# Tuning a minibinder against a Rhizobium response regulator

The starting design was a 76-residue minibinder that laid its first helix across a largely nonpolar patch on its target, a DNA-binding NtrC family response regulator from Rhizobium.

Target sequence: MSQGNLNGKKVLVVEDEYLQARTIADALMEHGADVIGPFPTVEKALQSCGRDVIDAAILDVKVGDVTSFPVAESLCRDGIPFIFLTGYDRAMIPPRFKWVPHYLKPFVGRDAPTALALAIAQLRSELPPRRPTRRPGS

Starting binder: DPEFYIKVSKDKNGIITLRTNIPEGMSDRFAKFVLMHRALQNDLISPDTKLYDFKYDKYEEGDETIMSLRIRKKPQ

Modelled complex:
């Protein structure tokens, strides 16, 4: 069942293919995210990077005729985690981004948002102190 | 310029360790995200993350900066 793992989180989506973008956005919203975009161009995404609070992102590597690497560079400077969506353009990812998680197209469209949601939620979930809590909610 | 890697191991007590070298410029938060994402993406742990204890450590090893994630399943 939906856990709302992204409640209160703003997630940037850069994807120029309409049905993919809608599928990604819907899956993120099922996890409670506020979706920024989807943006079909790097220019609009960069404007968002300069303007909006962004907690995480999902970036298609190729957006129209260009790559999303300028967006990736901006997110890295700000310490914002993200994942790539790739297709036949996987070889285009430069060495400086090879460590970024990626998902190959075609895909179901829910795997990337679900993995992002779980990983982000766990970053906020520090282990409890050893003594006082045995069970949350008791 | 060492090539990026994630190494995974499991000890005799069932503790899973993931470790990665951190490229210059990668934030600690992003490195932690990368390791947790890998653990989930490769099904090393259940998506029910409440079943586990997670511990991150950052340290220098030779010329590399390492982020490490240790995962231990909570007692029944």
């Amino acid at each position: 069942m939906s856990q709302g793992n992204l409640n209160g989180k703003k997630v940037l989506v850069v994807e120029d293919e309409y049905l993919q973008a809608r599928t990604i956005a819907d899956a993120l919203m099922e996890h409670g995210a506020d979706v920024i975009g989807p943006f079909p161009t790097v220019e609009k995404a960069l404007q968002s990077c300069g303007r909006d609070v962004i907690d995480a992102a999902i970036l298609d590597v190729k957006v129209g005729d260009v790559t999303s690497f300028p967006v990736a560079e901006s997110l890295c400077r700000d310490g914002i985690p993200f994942i790539f969506l790739t297709g036949y353009d996987r070889a285009m990812i430069p060495p400086r981004f090879k460590w970024v998680p990626h998902y190959l197209k075609p895909f179901v469209g829910r795997d990337a948002p679900t993995a992002l949601a779980l990983a982000i939620a766990q970053l906020r979930s520090e282990l409890p102190p050893r003594r006082p809590t045995r069970r949350p909610g008791s | 310029d060492p090539e990026f890697y994630i190494k995974v191991s499991k000890d005799k007590n069932g503790i899973i360790t993931l470790r990665t070298n951190i490229p210059e410029g990668m934030s600690d938060r992003f490195a932690k995200f990368v390791l947790m994402h890998r653990a989930l993406q490769n099904d090393l742990i259940s998506p029910d993350t409440k079943l586990y204890d997670f511990k991150y450590d950052k340290y220098e090893e030779g010329d590399e900066t390492i982020m490490s994630l240790r995962i231990r399943k909570k007692p029944q």

Along that helix, F30 lay between target P81 and W99, F33 occupied a hydrophobic pocket, H37 hydrogen-bonded to target Y103, and M36 and L40 met the target helix around A119. Binder loop residues F4, P23 and M26 gathered around target W99.

All structures and binding effects here were computed, and none has been checked by experiment. Each round modified the parent sequence, meaning the best design up to that point.

## 1. F33I and D53S

F33I with D53S sharply reduced predicted binding. F33 had filled the pocket lined by target P81, I83, P101, L116, A119, I120 and L123, whereas D53 lay outside the interface. The smaller, branched isoleucine may have fitted poorly, but the variant could not be placed reliably on the target, leaving its contacts unknown.

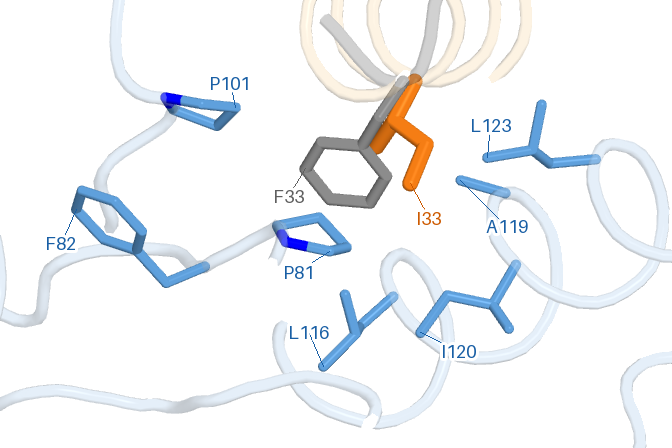
F33I, with the old side chain gray, the new one orange and target residues, including P81, P101 and L116, blue. Throughout, dashed lines are the polar contacts of just the one model drawn; the discussion ignores those that don't recur across predictions.

## 2. F4W and Q41S

Predicted binding was essentially unchanged by F4W and Q41S. The larger loop ring kept target W99 and reached K98, while serine gave up the helix's faint contacts with target H102 and Y103. The effects may have been small or offsetting, and the parent sequence stayed.

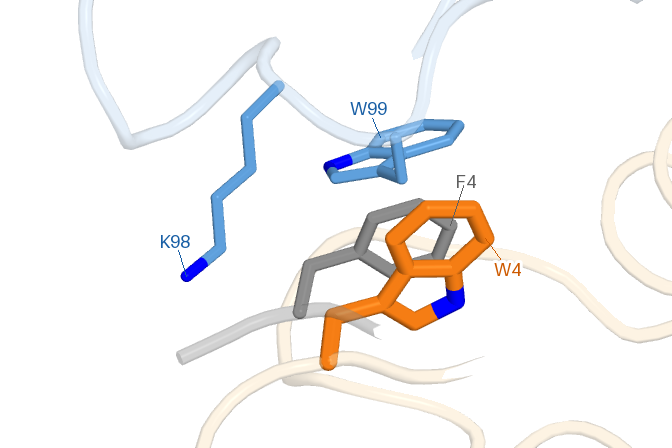
F4W beside target K98 and W99.

## 3. E24P and F30Q

Together, E24P and F30Q improved predicted binding. Glutamine surrendered the ring's contacts with target C76, P81 and F82, but lay against G79, I80 and W99 and hydrogen-bonded to the I80 backbone. Binder S27 also gained a bond to the backbone of target G79, although F33 lost target L123.

A polar side chain plausibly suited the free backbone groups of this target loop. Position 24 made no lasting contact, yet proline might have stiffened the binder's loop, so the credit could not be divided. Both substitutions were carried forward.

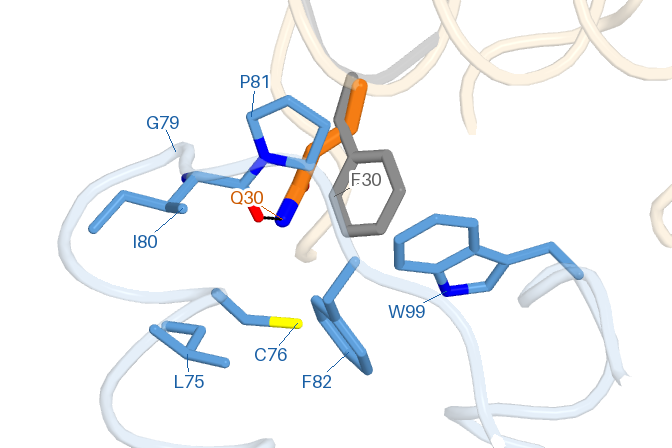
F30Q among target G79, I80, P81 and W99.

## 4. R29N and Q30N

R29N and Q30N reduced predicted binding. N29 exchanged arginine's contacts with target P81 and L123 for a hydrogen bond to the G79 backbone. N30, one carbon shorter than glutamine, retained only target W99, and binder S27 lost its hydrogen bond too. Reach, as well as polarity, appeared to matter.

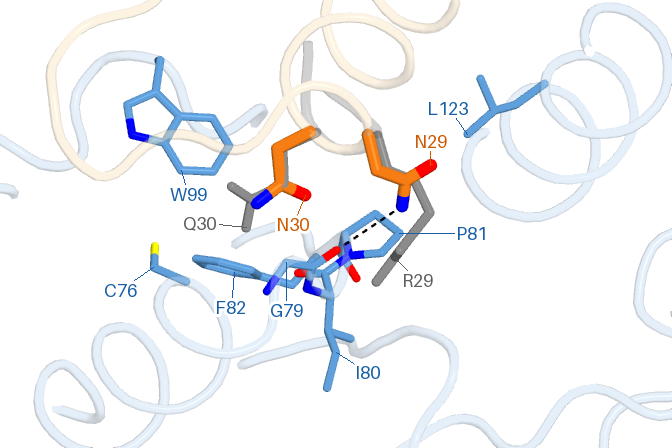
R29N and Q30N near target G79, I80, W99 and L123.

## 5. K32R and P47Y

K32R plus P47Y left predicted binding about the same. Proline had only grazed target L118, whereas tyrosine rested against both T114 and L118, and binder Q41 gained a bond to the target H102 backbone. Arginine, however, lost lysine's salt bridge to target E126 and most of its contact with L123. Gains and losses may have cancelled, and the pair was set aside.

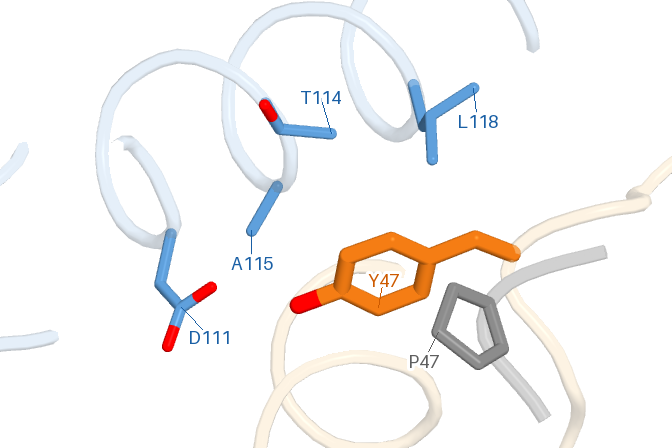
P47Y with target D111, T114, A115 and L118.

## 6. P23V and P47Y

Predicted binding improved with P23V and P47Y. In the parent sequence, P23 no longer touched the target consistently, and valine restored a nonpolar contact with target W99. Y47 again covered target T114 and L118, and the bond from Q41 to target H102 reappeared.

Compared with round 5, the benefit could have come from adding valine, keeping K32, or both. The two substitutions entered the parent sequence.

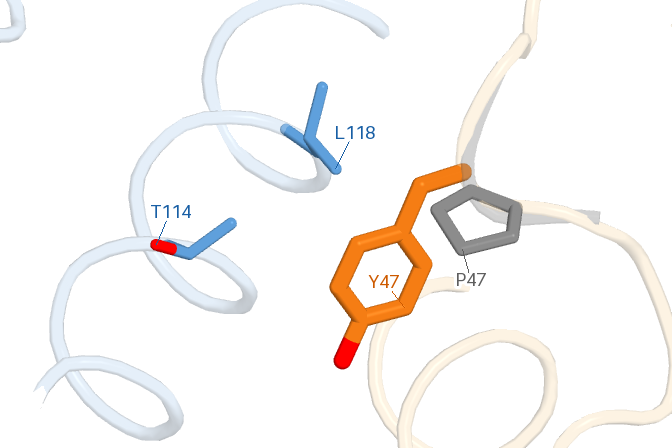
P47Y alongside target T114 and L118.

## 7. F4I and K58M

Combining F4I with K58M reduced predicted binding. Isoleucine still met target W99, and methionine, replacing a strand lysine with no stable partner, only brushed target T133. An aromatic ring may have matched the flat tryptophan better, although the contacts alone did not explain the decline.

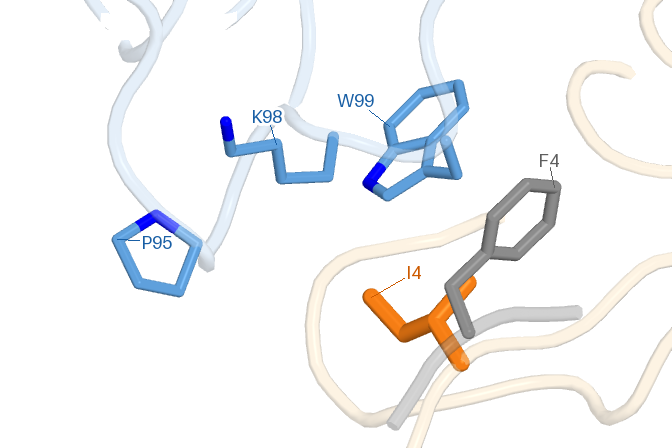
F4I near target P95, K98 and W99.

## 8. F4I and K58R

With F4I and K58R, predicted binding was greatly reduced. Neither lysine nor arginine at 58 engaged the target. I4 remained against target W99, but binder V23 lost its hold there, suggesting that the residues surrounding this tryptophan depended on one another's shape.

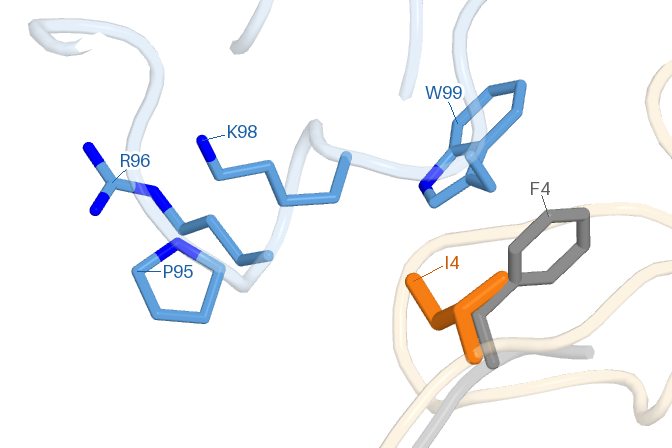
F4I with target P95, R96, K98 and W99.

## 9. R29M and F33L

The R29M and F33L variant showed reduced predicted binding. Methionine preserved arginine's contacts with target P81 and L123. Leucine picked up target F82 but lost I83, P101 and I120, and binder L40 parted from target A119. An underfilled pocket was the likeliest explanation, though losing the charge at 29 could have contributed.

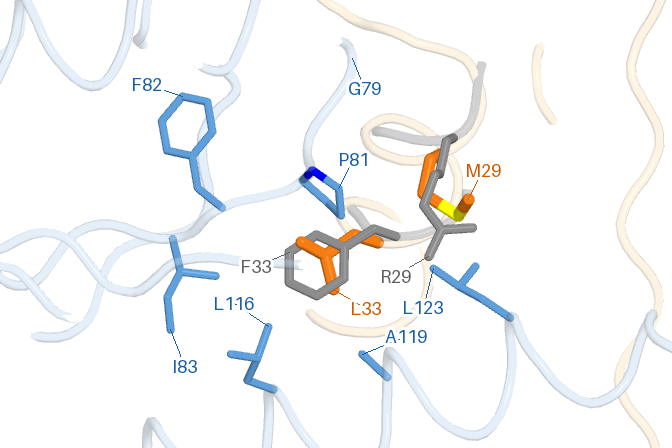
R29M and F33L among target P81, I83, L116 and L123.

## 10. S27N and Q41N

S27N and Q41N strongly reduced predicted binding. Position 27 stayed in marginal contact with target G79. The shorter amide at 41 hydrogen-bonded to target Y103 instead of the H102 backbone, while binder R29 and H37 lost target P81 and A115, respectively. A new bond from Y47 to the target D111 backbone apparently did not compensate, though these shifts only partly explained so large a drop.

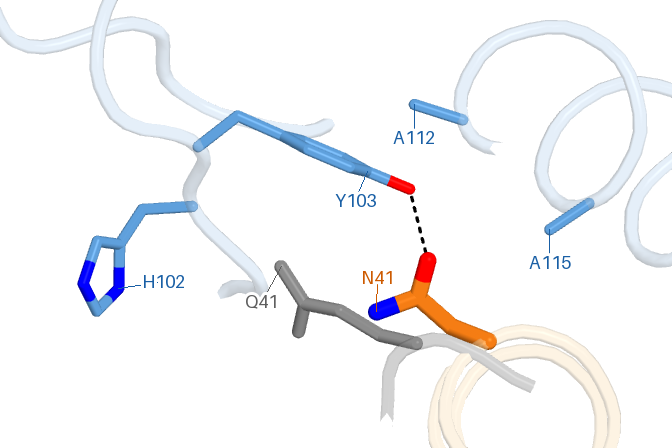
Q41N beside target H102, Y103 and A115.

## 11. K32R and H37Q

Predicted binding was reduced by K32R with H37Q. Glutamine kept histidine's hydrogen bond to target Y103 and traded A115 for A119. Arginine again forfeited the salt bridge to target E126, along with the L123 contact. Either that loss or removal of the histidine ring may have outweighed new backbone bonds to target D55 and D111.

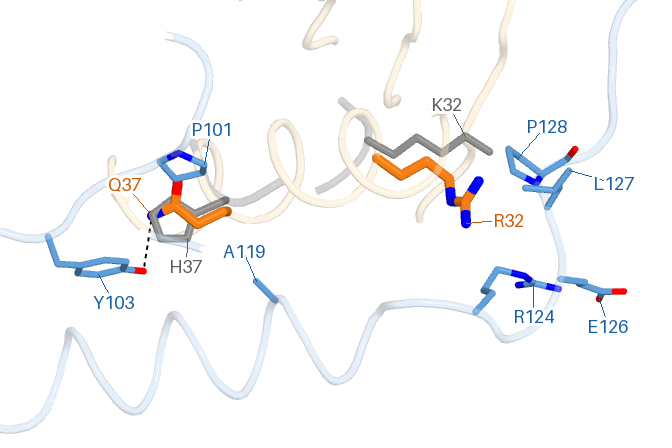
H37Q and K32R with target P101, Y103, A119 and E126.

## 12. K32R and Y47K

K32R and Y47K made no appreciable difference to predicted binding. Arginine only skimmed target L123 and E126, K47 kept target L118 but not T114, and Q41 lost its bond to target H102. The contacts did not explain this tolerance, which suggested that neither the salt bridge nor the tyrosine was indispensable. The parent sequence was retained.

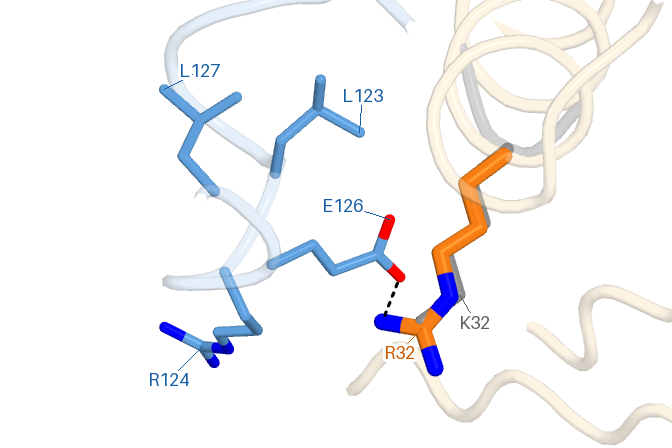
K32R near target L123 and E126.

## 13. F33W and K50Q

A large reduction in predicted binding followed F33W and K50Q. Tryptophan kept all of phenylalanine's partners and added target F82 and L123, while position 50 remained off the interface. Binder V34 lost target P101, hinting that the bulkier ring crowded the pocket and displaced the helix.

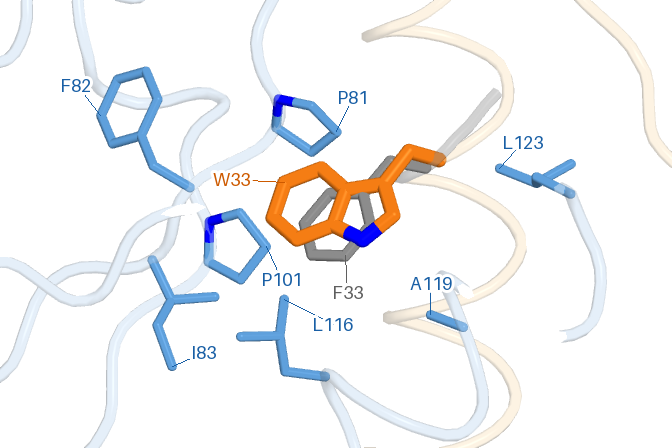
F33W amid target P81, F82, I83, P101 and L123.

## 14. F4Y and Q30H

F4Y with Q30H left predicted binding effectively unchanged. Tyrosine maintained an aromatic face against target W99, and histidine reproduced glutamine's hydrogen bond to the target I80 backbone. Preserving that chemistry may have been enough, despite contacts lost by binder R29, K32 and Q41. Neither substitution was adopted.

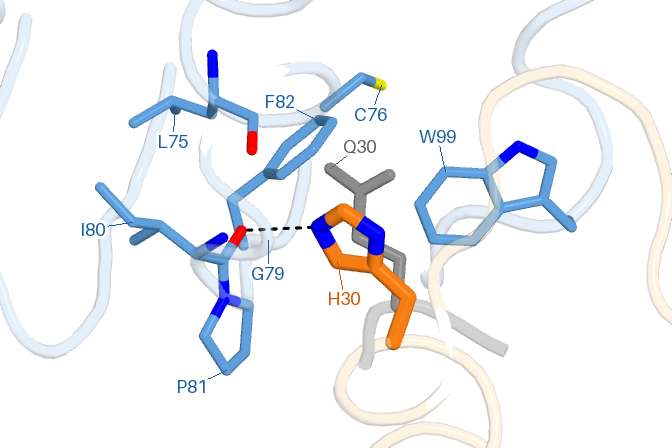
Q30H beside target C76, G79, I80 and W99.

## 15. Q30F and T49I

Predicted binding was steeply reduced by Q30F and T49I. Phenylalanine spread onto target P81, F82 and V100 but could not hydrogen-bond to I80. Isoleucine likewise replaced threonine's bond to target Q122 with nonpolar contacts to L118 and Q122. Both may have left polar groups unsatisfied, a reading consistent with round 3.

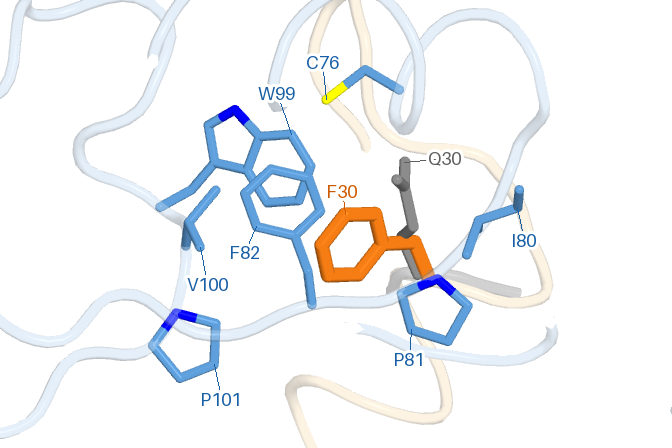
Q30F among target I80, P81, F82 and W99.

## 16. F4I and K32I

F4I paired with K32I greatly reduced predicted binding. I4 still touched target W99, and I32 kept target L123 but had no charge to offer E126. Nearby, binder R29, F33 and L40 lost target P81, P101 and A119, respectively, suggesting a shifted helix. Every variant containing F4I fared poorly, although it was never tested alone.

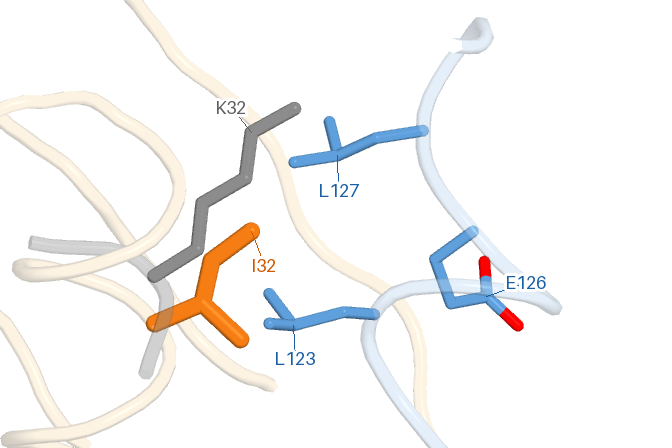
K32I next to target L123, E126 and L127.

## The best design and what the target favored

The best design came from round 6. It carried P23V, E24P, F30Q and P47Y, and its predicted binding was greatly improved over the start, with a confidently modeled interface.

Final binder: DPEFYIKVSKDKNGIITLRTNIVPGMSDRQAKFVLMHRALQNDLISYDTKLYDFKYDKYEEGDETIMSLRIRKKPQ

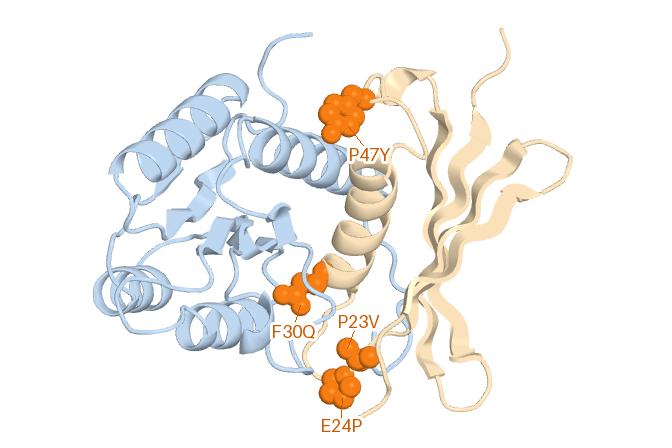
The final complex, with the target pale blue, the binder pale orange and side chains differing from the start as orange spheres.

Because substitutions came in pairs, preferences at single positions remained inferences. The predictions favored a helix anchored by phenylalanine at 33 in the target's hydrophobic pocket, with glutamine or histidine at 30 reaching the target I80 backbone. Around target W99, they favored an aromatic residue at 4 and valine at 23. H37 and Q41 supplied hydrogen bonds to target Y103 and H102, and T49 to target Q122, while M36 and L40, never varied, covered the target helix. Position 47 accepted tyrosine or lysine, and lysine at 32 paired best with target E126.

The predictions argued against shrinking or enlarging F33, placing isoleucine at 4, shortening the glutamines at 30 and 41, and trading polar interactions at 30, 32 and 49 for purely hydrophobic contact.